# Fitting a nanobody to the strands of an oxidoreductase

The target, an oxidoreductase from Coriobacteriia (possibly a single domain of it), posed a mixed chemical problem. Its site combined greasy side chains, charged groups and exposed backbone, so a binder had to cover nonpolar surface without stranding polar atoms. All structures and binding outcomes here were computed, and none was measured.

Target sequence: MADQKYALLVDYTYFSGNHAAEIACKEELGLPLDQFGIKEVEVGPFRKAEGSDGDAWEWFYIPCPTSIFSEHWGTGGDKAGQRPLAVQVEESASMYYGTLEEMQAKMAEFDRPMVLFQL

Starting nanobody: QVQLVESGGGLVQAGGSLRLSCAASGRTSSIHQMGWFRQAQGKEREFVATINFEENMLYYTNSVKGRFTISRDDATNTVYLQMNSLKPEDTAIYYCAASDTSELRIGIGEEEFDYWGQGTQVTVSS

Predicted structure:
Amino acid sequence: MADQKYALLVDYTYFSGNHAAEIACKEELGLPLDQFGIKEVEVGPFRKAEGSDGDAWEWFYIPCPTSIFSEHWGTGGDKAGQRPLAVQVEESASMYYGTLEEMQAKMAEFDRPMVLFQL
Amino acid sequence: QVQLVESGGGLVQAGGSLRLSCAASGRTSSIHQMGWFRQAQGKEREFVATINFEENMLYYTNSVKGRFTISRDDATNTVYLQMNSLKPEDTAIYYCAASDTSELRIGIGEEEFDYWGQGTQVTVSS
Repeated sequence: MADQKYALLVDYTYFSGNHAAEIACKEELGLPLDQFGIKEVEVGPFRKAEGSDGDAWEWFYIPCPTSIFSEHWGTGGDKAGQRPLAVQVEESASMYYGTLEEMQAKMAEFDRPMVLFQL
Repeated sequence: QVQLVESGGGLVQAGGSLRLSCAASGRTSSIHQMGWFRQAQGKEREFVATINFEENMLYYTNSVKGRFTISRDDATNTVYLQMNSLKPEDTAIYYCAASDTSELRIGIGEEEFDYWGQGTQVTVSS
């Protein structure tokens, strides 16, 4: 159990972008204003499905875990295996947390683009 | 004026591991993101992994998740790509890239990177 790996899985197509995850993580950890456990940033560009307007590329606003998040919820962290508040505030839309194996299995259940962050 | 030097490539059996290194030198204070791309023979160069320095955020292309790990040594301006569980499909020239544009986003396209290394060959035999 000492080497249990954890992951954050993000369904970025349904992500609201309202900063709730950033704020929730900051409050849970008591972070100062200029530090983030979750940072919502643009990631891209991604290629759109073939056959649409040809050269179509998109940027997505994705709630990305920082090294602070990984220190707490990754292997050996003081919150490892515990559900982050950030996931609770986004749970119906976009974010899942668990073991790496659980999150890989969950990603395979969905036939849509998702981002897996190994912690 | 940044130079990137890759090392650590080579020949390895499927299932094996390699660690690539990329040392940055020159005017490195403006670099906020470094990453890895790869190009297999006859294919376009594709994004592999990146680390954003502002928030220490990591991002990986789907085909390498769980197998590759990007990391940064803050003391030496060196970025590493630890490649585990290698497959023949991972055979490619691996390029280190660096960006001195906006630190507020994660770029995964070639246009998002300003500096490029010479490349190092990784060959995975079955």

Numbering runs sequentially along each chain, without an antibody scheme. Each step made one replacement in the best design so far, called the reference.

## The CDR2 loop and its flank

Model output for N56T indicated unaltered binding. The binder's Asn56 had no steady contact, whereas threonine formed a backbone-to-backbone hydrogen bond with the target's Ser67. The bond brought no evident benefit, and the starting design remained the reference.

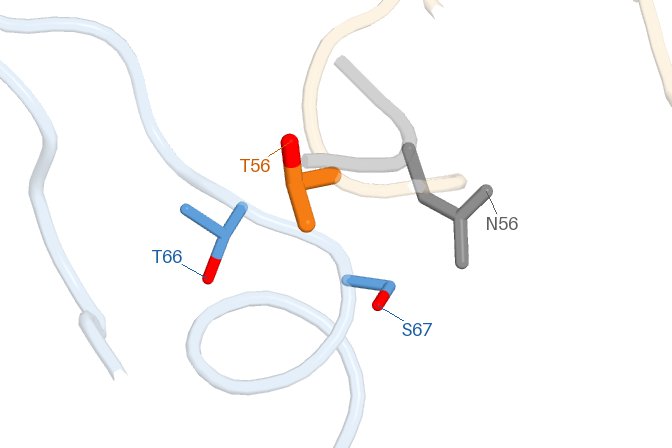
N56T near the target's Thr66 and Ser67, with the old side chain gray, the new one orange and target residues blue. Dashes in these pictures mark polar contacts in a single prediction; the text follows the consensus of the predictions, so the two can differ.

The predicted outcome of Y59L was no real change in binding. Leucine lay against the target's Phe46 and Val115, as tyrosine had, suggesting that this nonpolar patch did not require a ring. The binder's Asn62 also reached the target's Arg112.

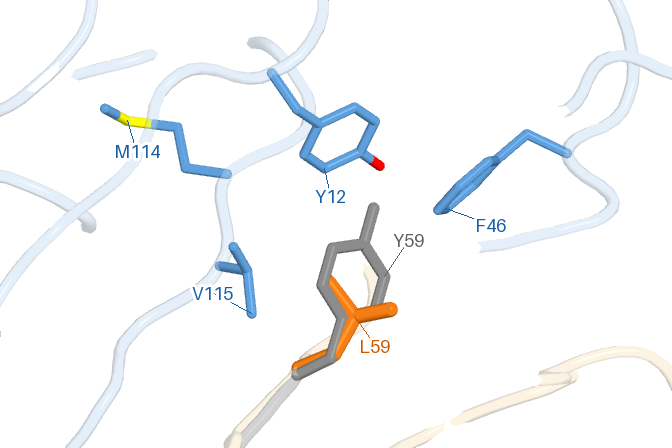
Y59L with the target's Tyr12, Phe46, Met114 and Val115.

Following Y59F, computed affinity decreased. The model could not place this variant reliably, so the old contacts with Phe46 and Val115 had no clear counterpart. Losing the hydroxyl was an insufficient explanation, since leucine lacked it too, and the cause stayed unclear.

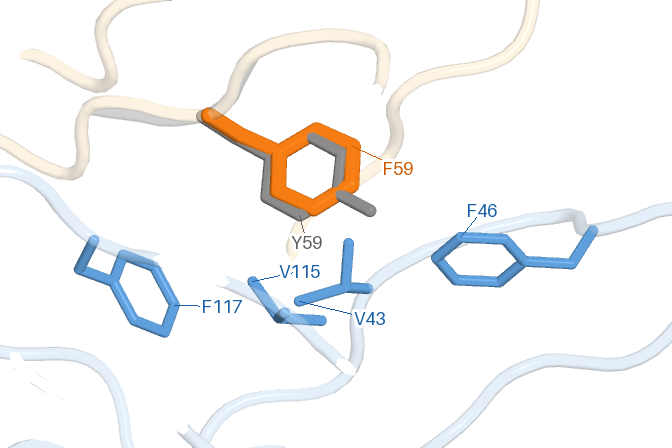
Y59F with the target's Val43, Phe46, Val115 and Phe117.

The binder with Y59M was expected to bind as avidly as the reference. Flexible methionine kept the target's Val115 and exchanged Phe46 for Val43 and Phe117, apparently an even trade among greasy partners. Tyr59 stayed.

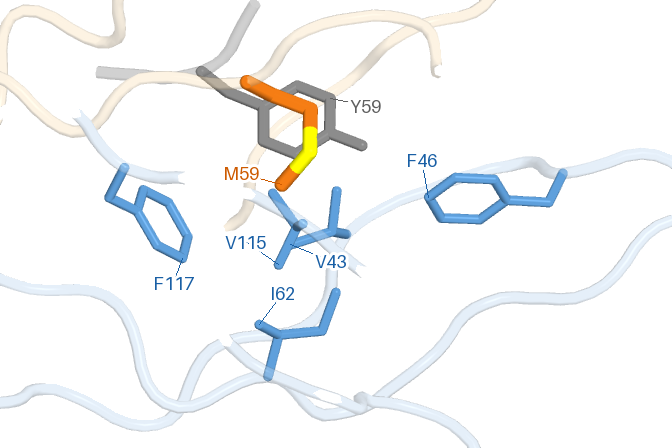
Y59M with the target's Val43, Phe46, Val115 and Phe117.

For M57D, the model reported severely impaired binding. The binder's Met57 had only grazed the target's Val41 and Cys64, yet aspartate left no dependable pose. A carboxylate probably paid too much to shed its water beside these nonpolar residues.

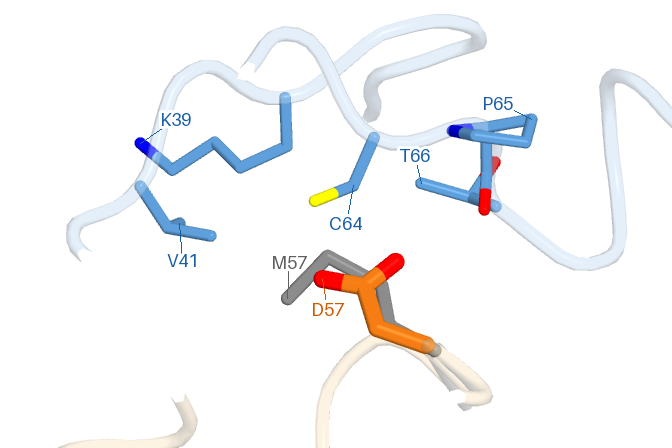
M57D with the target's Lys39, Val41, Cys64 and Thr66.

## CDR3 and CDR2 along the target's strands

I106A produced no real change in predicted binding. The binder's Ile106 had rested on the target's Val43 and made backbone hydrogen bonds with Glu42 and Gly44. Alanine kept only the Gly44 bond. The binder shifted, loosening other CDR3 contacts but bringing its Glu55 onto the target's Phe117 and its Met57 onto Val115, which may have compensated.

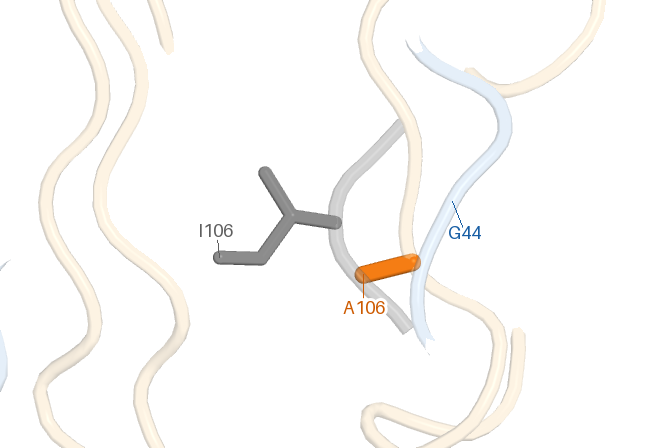
I106A beside the target's Gly44.

Modelled affinity was maintained following R105M. The binder's Arg105 had lain against the target's Glu42 and Trp59, whereas methionine met Val43. In the shifted pose, the binder's Ile106 lost its bond to Glu42, while its Met57 gained Val43 and Val115. Positive charge here seemed dispensable.

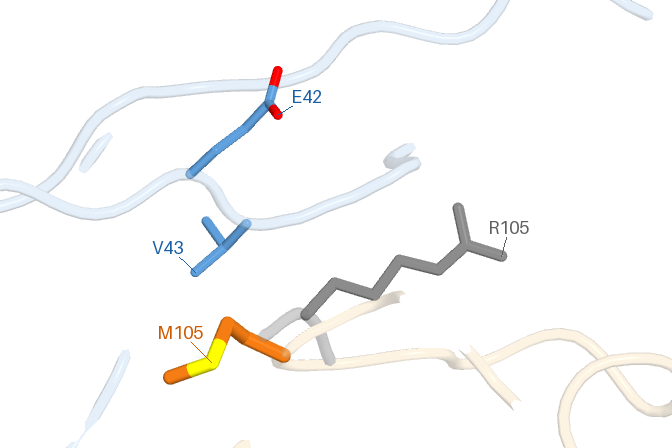
R105M with the target's Glu42 and Val43.

With M57F, the binder was predicted to hold the target as avidly as the reference did. The ring covered the target's Val41, Cys64, Pro65 and Thr66, replacing methionine's light touch. Nonpolar bulk evidently fitted, though the broader contact earned no advantage.

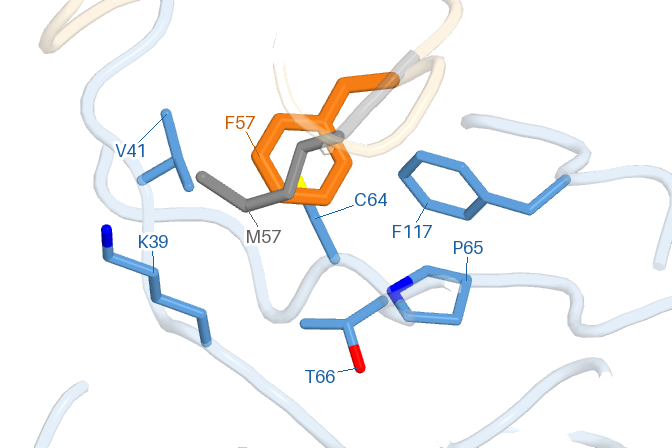
M57F with the target's Val41, Cys64, Pro65 and Thr66.

The model indicated impaired binding for G107Y. The binder's Gly107 had brushed the target's Gly44 and Trp59, and with tyrosine no trustworthy pose emerged. The ring may have been too large for a spot flanked by residues that bonded to the target's backbone.

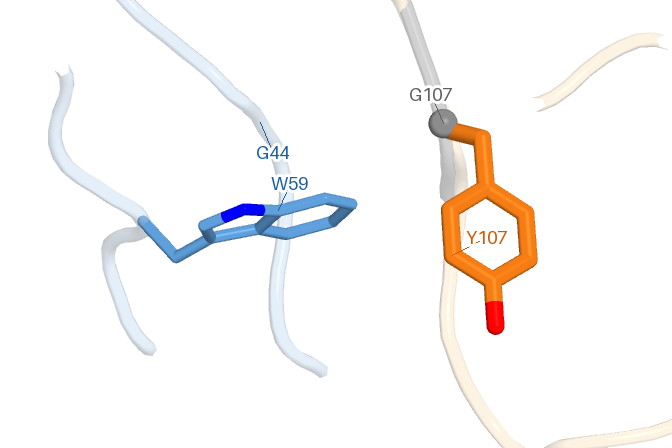
G107Y with the target's Gly44 and Trp59.

The computed outcome of R105I was essentially unchanged binding. Isoleucine gave up the target's Trp59 and scarcely reached Glu42. The binder moved, losing backbone bonds from its Ile106 and Ile108 while gaining contacts with the target's Pro113, Val115 and Phe117, perhaps in fair exchange. The starting design was still the reference.

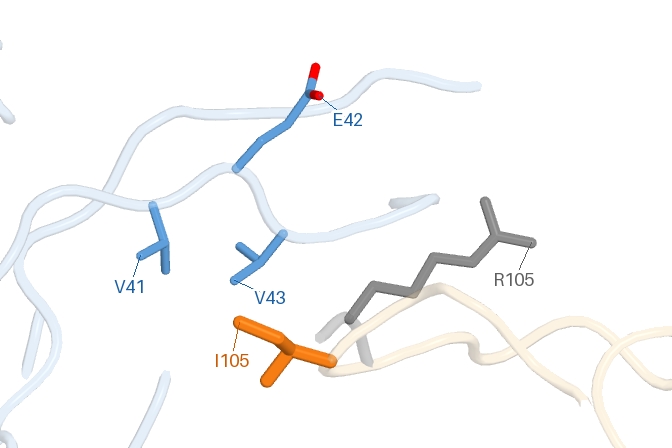
R105I with the target's Val41, Glu42 and Val43.

## Around the target's Thr66 and Gly44

Following N56G, predicted affinity increased sharply. Where asparagine had lacked a steady partner, glycine only skimmed the target's Thr66 and Ser67. The binder resettled, however: its Glu55 formed backbone hydrogen bonds with Ser67, and its Tyr59 reached the target's Phe117. Glycine may have allowed a loop conformation that asparagine and threonine disfavored. This design became the reference.

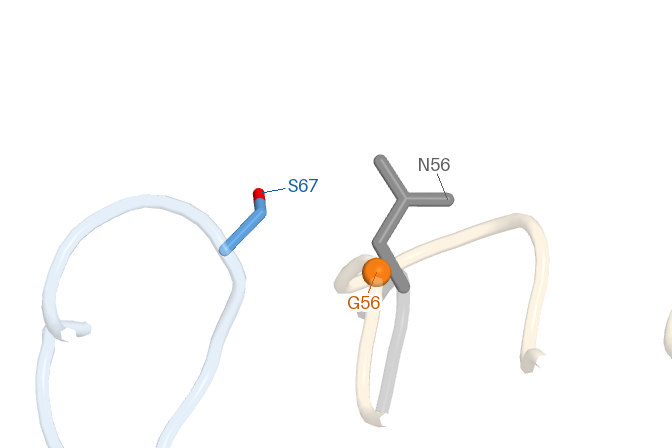
N56G beside the target's Ser67.

The binder with I108W was expected to bind less avidly than this new reference. Tryptophan kept isoleucine's contacts with the target's Gly44, Pro45 and Phe46, including the Gly44 backbone bond, and added Val43 and a hydrogen bond to the Pro45 backbone. But the pose shifted, and the binder's Glu55 lost the target's Thr66 and Ser67. That cost apparently outweighed the gains, which included a backbone bond from the binder's Gly56 to the target's Gln118.

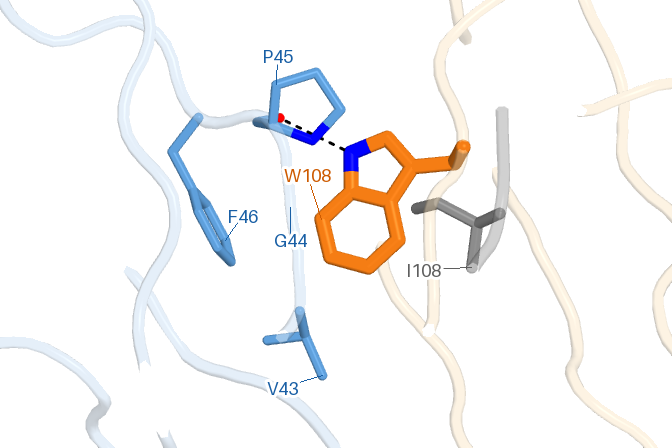
I108W with the target's Val43, Gly44, Pro45 and Phe46.

Model output for E55D showed greatly impaired binding. The binder's Glu55 had leaned on the target's Thr66 and bonded to Ser67, whereas the aspartate variant could not be placed with confidence. The charge was the same, so the shorter side chain may have packed poorly or disturbed the loop's backbone.

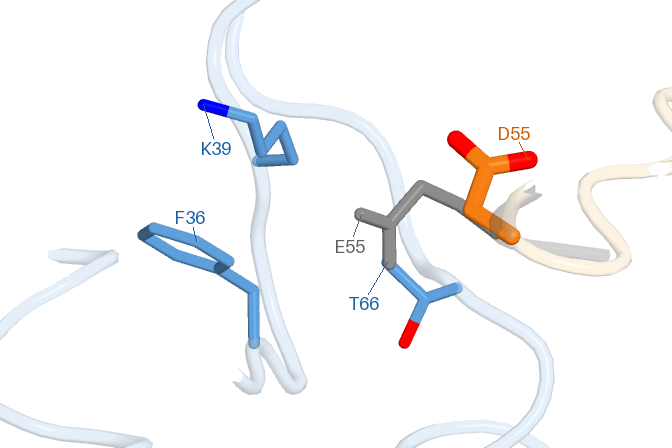
E55D with the target's Phe36, Lys39 and Thr66.

The predicted outcome of G107S was a gain in binding. Serine touched the target's Gly44 and Trp59 as lightly as glycine had. The gains lay elsewhere: the binder's Glu55 and Met57 met the target's Lys39, and its Ile106 met Val41. A small side chain may have steadied CDR3 without tyrosine's crowding. The replacement joined N56G in the reference.

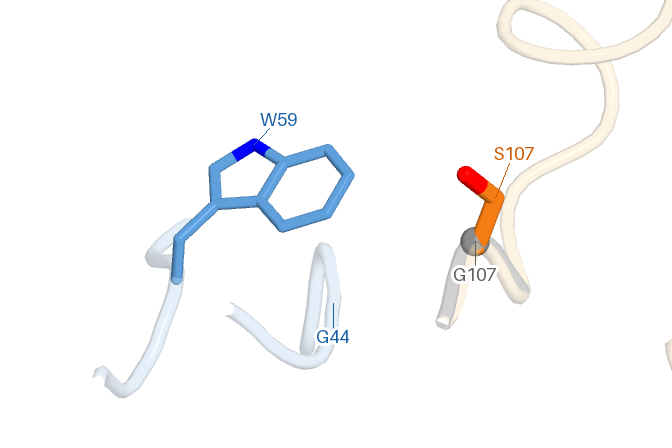
G107S with the target's Gly44 and Trp59.

Computed affinity decreased following M57I. Isoleucine retained methionine's contacts with the target's Val41, Cys64 and Thr66 but lost Lys39. The binder's Glu55 also lost a bond to Ser67, and its Leu104 left Lys39 and Val41. Branching next to the backbone, absent from methionine and phenylalanine, may have fitted poorly. Met57 stayed.

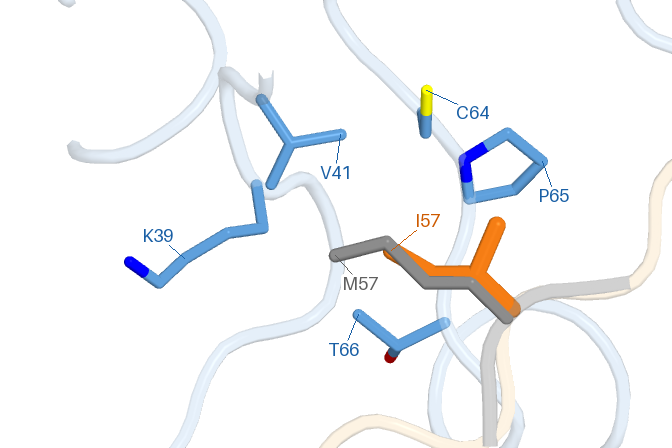
M57I with the target's Lys39, Val41, Cys64 and Thr66.

## The whole interface

The best design carried N56G and G107S. It had a confidently modelled interface and was predicted to bind far better than the start.

Final nanobody: QVQLVESGGGLVQAGGSLRLSCAASGRTSSIHQMGWFRQAQGKEREFVATINFEEGMLYYTNSVKGRFTISRDDATNTVYLQMNSLKPEDTAIYYCAASDTSELRISIGEEEFDYWGQGTQVTVSS

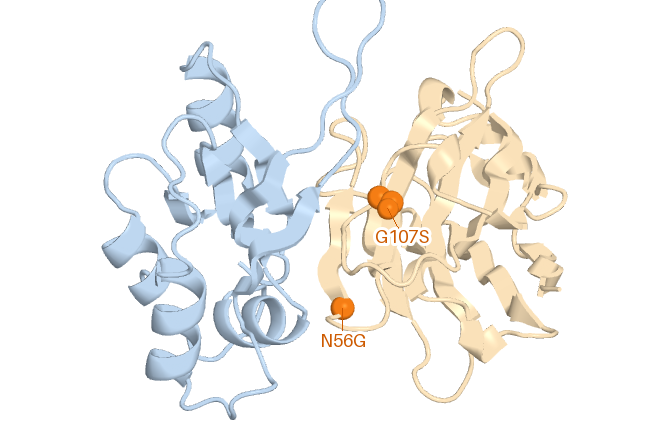
The final complex, with the target pale blue, the binder pale orange and the changes from N56G and G107S as orange spheres.

The predictions favored backbone hydrogen bonding from both loops: the binder's Glu55 to the target's Ser67, and its Ile106 and Ile108 along Glu42 and Gly44. Nonpolar packing supported these bonds, with the binder's Met57 over Val41 and Cys64 and its Tyr59 over Phe46, Val115 and Phe117. Framework residues Tyr60, Lys65, Gly66 and Phe68 met the target's Leu116 or Gln118, though none was varied.

In the binder, the models preferred glycine at 56 and serine at 107, with glutamate kept at 55 and isoleucine at 108. On the starting design, position 57 accepted phenylalanine, 59 leucine or methionine, and 106 alanine. Position 105 tolerated nonpolar side chains there too, although the final Arg105 formed a salt bridge with the target's Glu42. The predictions argued against aspartate at 55 or 57, isoleucine at 57, phenylalanine at 59, and large rings at 107 or 108.